Our starting design is a 63-residue helical minibinder that lays two helices against the β-strands and neighboring loops of the TATA-box-binding protein from Cenarchaeum symbiosum. Nothing here has been measured: the structures and all effects on binding are computed predictions.

The target's sequence: MLDPRTRPRVVNVVSTSDLVQRVSAKKMAAMPCCMYDEAVYGGRCGYIKTPGMQGRVTVFISGKMISVGARSVRASFGQLHEARLHLVRNGAAGDCKIRPVVRNIVATVDAGRNVPIDRISSRMPGAVYDPGSFPGMILKGLDSCSFLVFASGKMVIAGAKSPDELRRSSFDLLTRLNNAGA

The starting binder's sequence: MSKAEELKKYFSDRADELLKIMEENEDGEEGVRAYKEYGILSYFLKELYPIPPKSLEELFNNR

Modelled complex:
Amino acid sequence: MLDPRTRPRVVNVVSTSDLVQRVSAKKMAAMPCCMYDEAVYGGRCGYIKTPGMQGRVTVFISGKMISVGARSVRASFGQLHEARLHLVRNGAAGDCKIRPVVRNIVATVDAGRNVPIDRISSRMPGAVYDPGSFPGMILKGLDSCSFLVFASGKMVIAGAKSPDELRRSSFDLLTRLNNAGA
Amino acid sequence: MSKAEELKKYFSDRADELLKIMEENEDGEEGVRAYKEYGILSYFLKELYPIPPKSLEELFNNR
């Protein structure tokens, strides 16, 4: 039996904010800790990664920003705030305030043992398992979450928009796996 | 081109498509799906494993 209260480990938080102004491509191309390449998205974004960031921030010329690669909501919002500060300090954007929004939390659960996905996938309505194409079983969960379950017992949860949603989705996944004979 | 290089190019091209969707449709259904796919894609490219062919798009389109 899997423990339904196993805590998921957050591995990637996608969050966004909007500077509500255009960002200078010229300034981004010249400033430190920023990669700007005209071949990427038609030159309409740059990427900021300062030494303290776990991931990076995509900055669109439109002023929209996407944070990826942070392993907590706090760190993800911190990346957006640091990117804002970096842009302002280097004259690429005017001084402003931002209101970060969580868009997606990706987390893992490790059962610590093998899971018989070839046997249990037929007992789970809506499960997709085609090992010739993808080694994991794919499921839909609560609140538009998606689950990937691998025979090794490693699992991925994606689509949660809060830590509370993530915990509920993890509990749901593990309970459903137990009921199917995991 | 090796199989791994083909899949890396496919995921890179898909990431570029997702950037457009995320910028232009952030609050709509298409944006919500794009943020979910992008989170998984960036994790796969970095953490999980280099190569499951084709299944990521199926993940987001399968009901």

From the binder's first helix and the loop after it, E23, E26 and D27 meet the target's basic R44, K64 and R103. From the second helix, Y35, Y38, I40 and Y43 rest on the target's strands, while K36 and S42 make hydrogen bonds. Each candidate is built from, and compared with, the best design so far, which we call the template.

We begin with E23K, in the first helix, and predicted binding is sharply reduced. The glutamate forms a salt bridge with the target's R44, hydrogen bonds to Y41 and S62, and a backbone hydrogen bond to K64, while lying against Y41 and F60. With lysine, the binder cannot be placed reliably. A positive charge probably cannot serve in a network built around an acid.

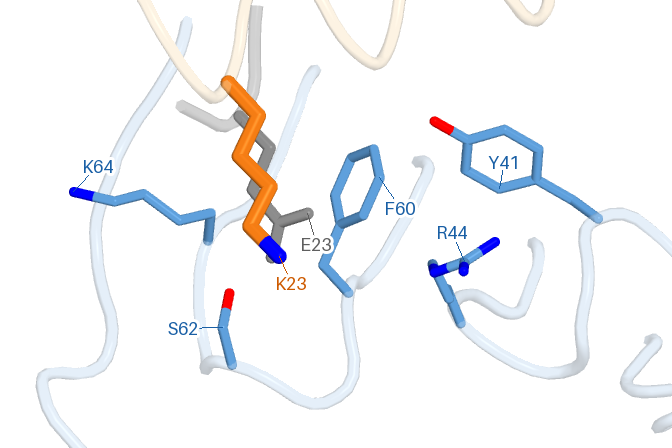
E23K, with the old side chain in gray, the new one in orange, and target residues Y41, R44, F60, S62 and K64 in blue. These views use one predicted model apiece and draw its polar contacts as dashes; some don't hold up in repeat predictions, and the text doesn't count them.

R63N, at the binder's C-terminus, leaves predicted binding unchanged. Neither residue keeps hold of the target, so the charge seems dispensable here. The pose shifts and binder E23 stops leaning on the target's Y41, at no evident cost.

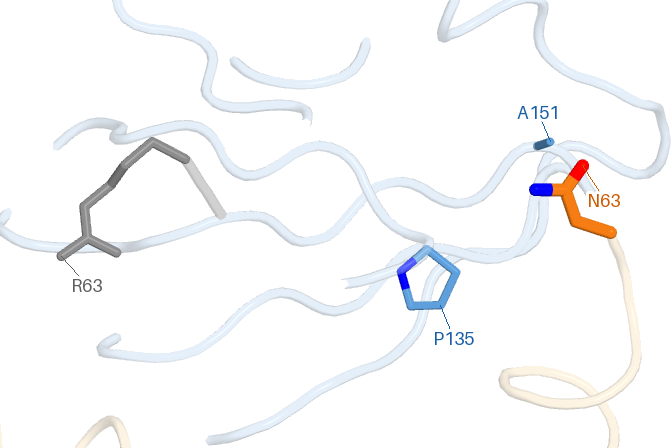
R63N near target P135 and A151, with the old binder laid onto the new pose.

Next door, N62W ranks about level with the template. Tryptophan offers a large surface to bury, but like the asparagine it finds no lasting partner. Again the binder moves, and its E23 loses the packing against target Y41.

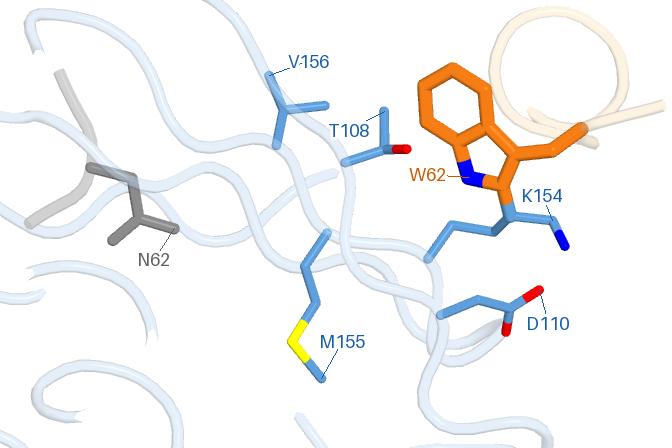
N62W near target T108, D110, K154 and V156, with the old binder overlaid on the new pose.

Back in the first helix, K20E is neither favored nor disfavored by the calculation. Both side chains lie against the target's Y41, and the glutamate adds a backbone hydrogen bond to it. In the shifted pose, binder E24 gains a salt bridge to target R44 while E23 loses its packing on Y41, changes that may cancel.

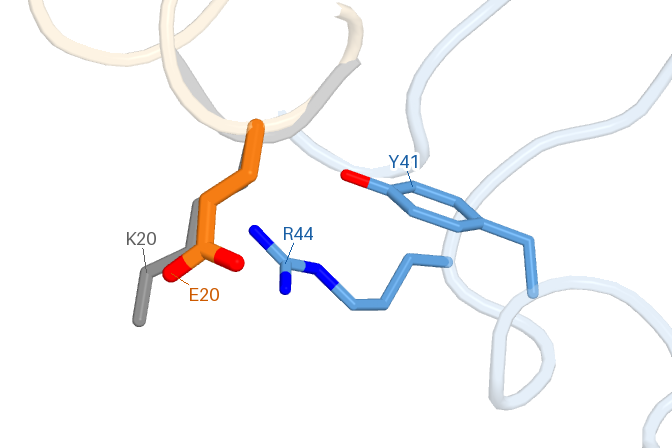
K20E beside target Y41 and R44.

With Y35G, in the second helix, predicted affinity falls. The backbone hydrogen bond to the target's N104 survives, but the ring that covered T16 and R103 is gone. The first helix also resettles: binder E24 pairs with target R44, K20 comes close to that like charge, and E23 lets go of Y41. Lost packing is a likely cause, perhaps along with glycine's tendency to loosen a helix.

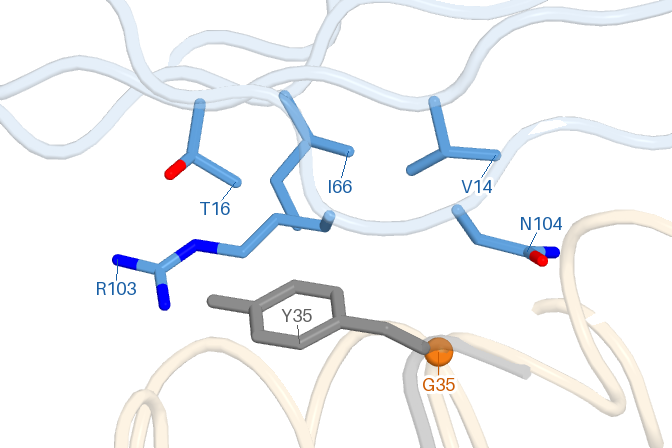
Y35G among target V14, T16, I66, R103 and N104.

Two turns along, Y43R is strongly disfavored by the calculation. The tyrosine sits on the target's V11 and T108, whereas the arginine candidate has no dependable docking position. This uncharged patch of strand presumably suits a ring better than a charge that needs water or an acidic partner.

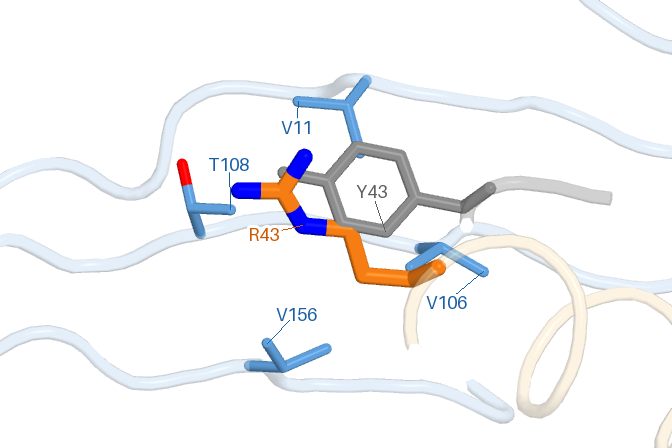
Y43R facing target V11, V106, T108 and V156.

Predicted binding is unchanged by N62Y. Unlike the asparagine, this tyrosine in the binder's tail does reach the target, at V156, but the contact apparently adds too little to matter.

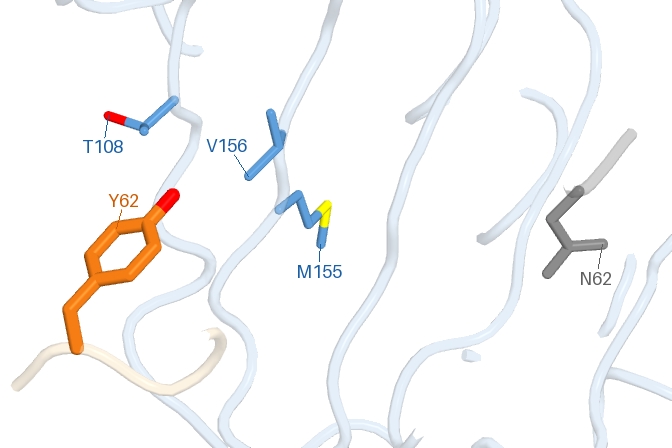
N62Y near target T108, M155 and V156, with the old binder superposed on the new pose.

P52L, in a binder loop, also ranks about the same. The pose moves, but neither proline nor leucine stays in touch with the target. Our template is still the starting design.

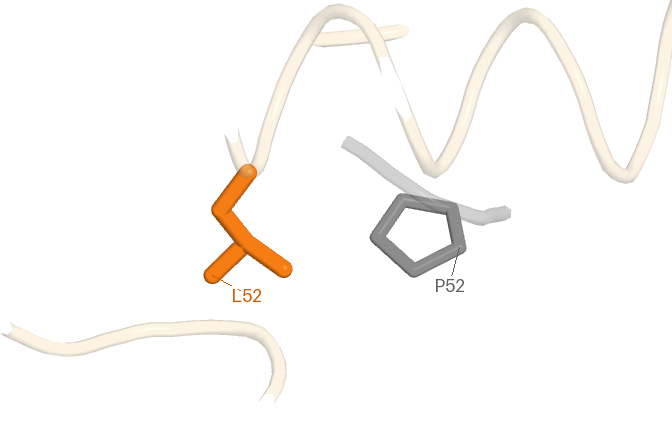
P52L, with the old binder laid onto the new pose and no target residue near enough to draw.

Now two mutations together, E23R and K36E, and the candidate ranks far lower. In the template, K36 hydrogen bonds to the target's N104, S144 and S146 and runs along A158 and G159, while E23 pairs with R44. With both charges reversed, no trustworthy arrangement emerges. Given E23K, a positive residue at 23 could be enough to explain this, so we cannot judge K36E separately.

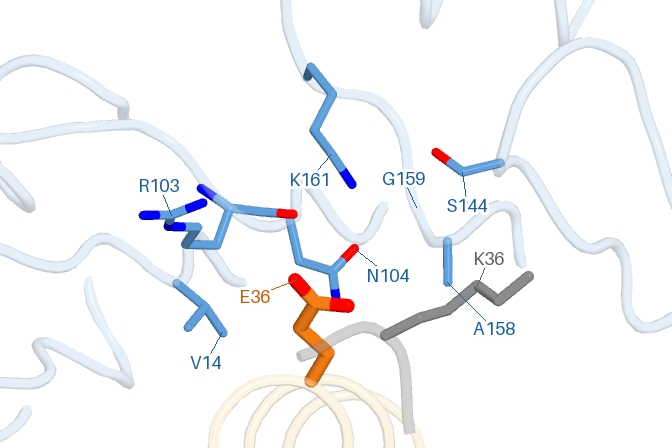
K36E among target residues including N104, S144, A158, G159 and K161.

Y35F is expected to enhance affinity. Phenylalanine keeps the contacts with the target's T16, R103 and N104 and adds V14, although binder E23 loses its packing on Y41 as the pose adjusts. Taken with Y35G, this suggests that the site wants a ring, and that one without a hydroxyl settles better against the nonpolar valine. This candidate becomes the template.

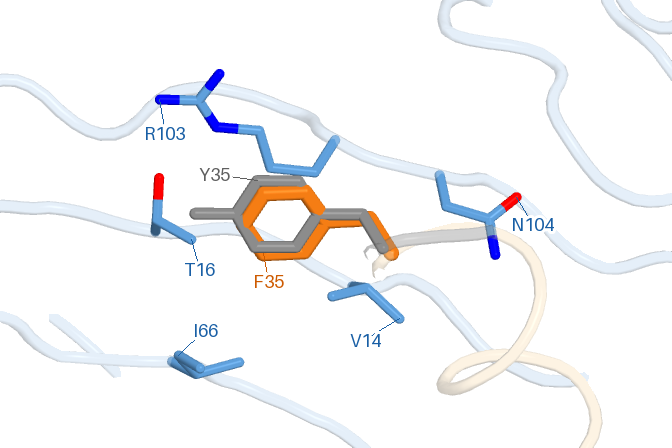
Y35F among target V14, T16, I66, R103 and N104.

With K46R, farther along the second helix, predicted affinity rises. The lysine has no regular partner, but arginine hydrogen bonds to the backbone of the target's G69, and binder F44 now meets L148. Arginine's longer reach and extra hydrogen bond donors may outweigh its closeness to the target's positive R71. We carry R46 forward with F35.

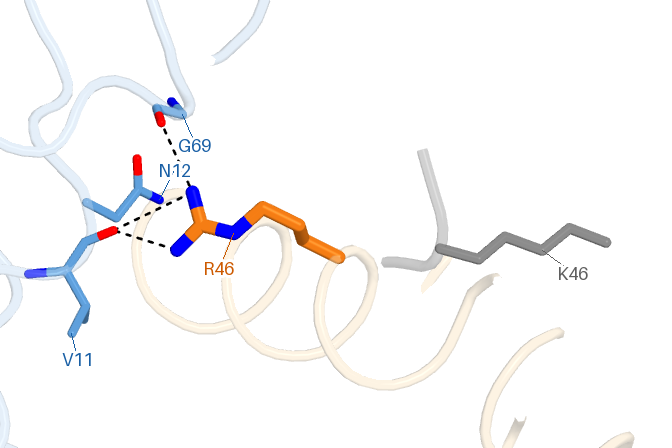
K46R beside target V11, N12 and G69.

The pair L19A and K20N greatly reduces predicted binding. In the template, L19 spans the target's Y41 and F60; alanine reaches only Y41. N20 stays against Y41 and adds a hydrogen bond to R44. Elsewhere, binder D16 picks up Y41, and E23 leans on K64 but loses its hydrogen bond to Y41. Since position 20 tolerated glutamate, the loss of leucine's nonpolar bulk is the likelier cause, though neither mutation is tested alone.

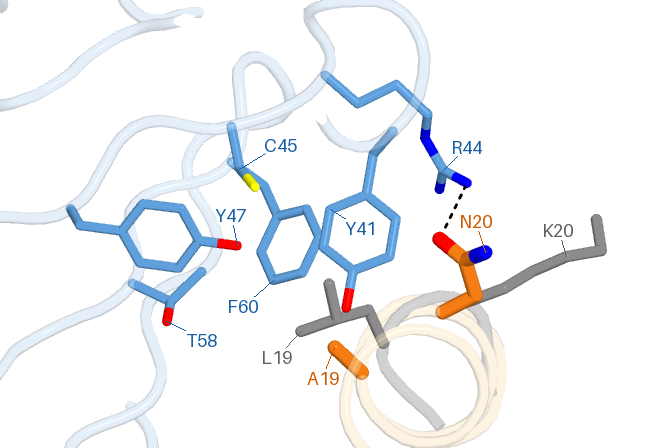
L19A and K20N with target Y41, R44, C45, Y47, T58 and F60.

Combining E24Y with R46K gives a candidate that ranks lower. Position 24 only grazes the target's Y41, as glutamate or tyrosine. Going back to lysine at 46 gives up the hydrogen bond to target G69, which fits what we saw with K46R, although E24Y may contribute. The template keeps its arginine.

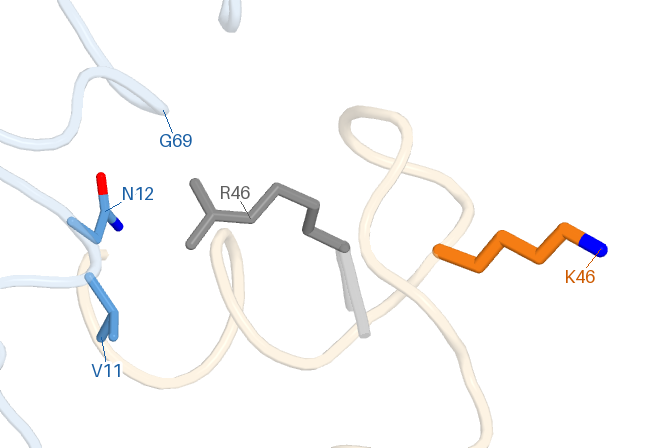
R46K beside target V11, N12 and G69.

For F35R with S42N, predicted affinity falls steeply. The template's F35 covers the target's V14, T16 and R103, and its S42 hydrogen bonds to N12; after the mutations, where the binder sits is uncertain. Arginine would put a charge on nonpolar surface beside R103, and the larger asparagine might fit poorly against N12. Either or both could be responsible.

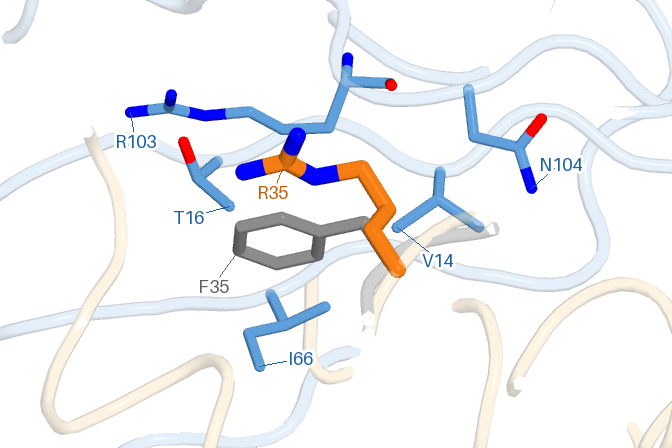
F35R near target V14, T16, I66, R103 and N104, with the candidate laid onto the template's pose.

I40L together with I51E is favored by the calculation. Leucine in the second helix touches the target's A158 just as isoleucine does, and loop position 51 has no persistent target contact before or after. The contacts do not explain the gain. Leucine generally suits helices, and glutamate suits exposed loops, but we cannot credit either alone. Both are kept.

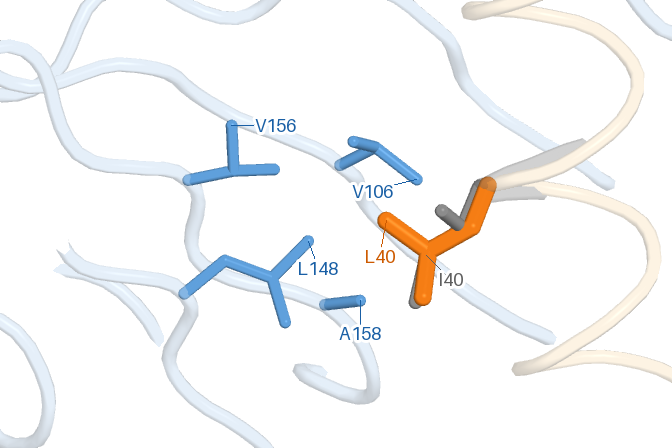
I40L among target V106, L148, V156 and A158.

That candidate is the best overall. It carries Y35F, I40L, K46R and I51E, ranks far higher than the start, and has a confidently predicted interface.

Its sequence: MSKAEELKKYFSDRADELLKIMEENEDGEEGVRAFKEYGLLSYFLRELYPEPPKSLEELFNNR

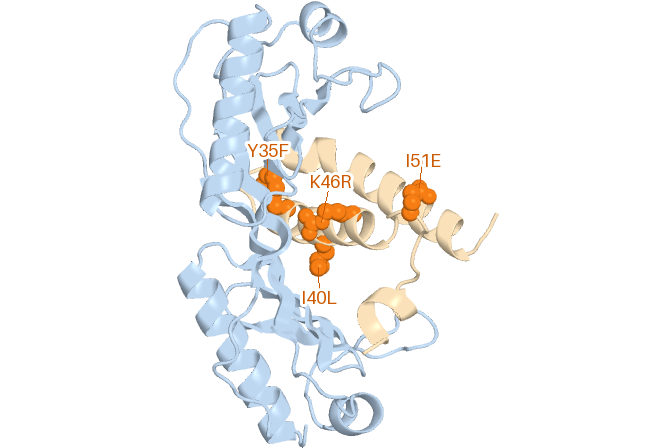
The whole final complex, with the target in pale blue, the binder in pale orange, and side chains that differ from the start as orange spheres.

So what does this target want from a binder? On the first helix, the predictions favor an acid at 23, facing the target's R44, Y41 and S62, and probably a sizable nonpolar residue at 19, against Y41 and F60. Binder E24, E26 and D27 add salt bridges to the target's R44, K64 and R103, though their individual worth is not established.

On the second helix, they favor aromatic rings at 35 and 43, with phenylalanine ahead of tyrosine at 35, and an arginine at 46 that can reach the target's backbone. Leucine at 40 is favored in company with glutamate at 51, and K36 and S42 retain their hydrogen bonds. In the final model, the binder's third helix and tail also touch the target, with L56 on F134 and P135 and F60 on F150 and V156, yet the mutations tried at 62 and 63 make no predicted difference.

The predictions argue against a positive charge at 23, arginine in place of the interface rings, and trimming away the side chains that cover the target's nonpolar surface.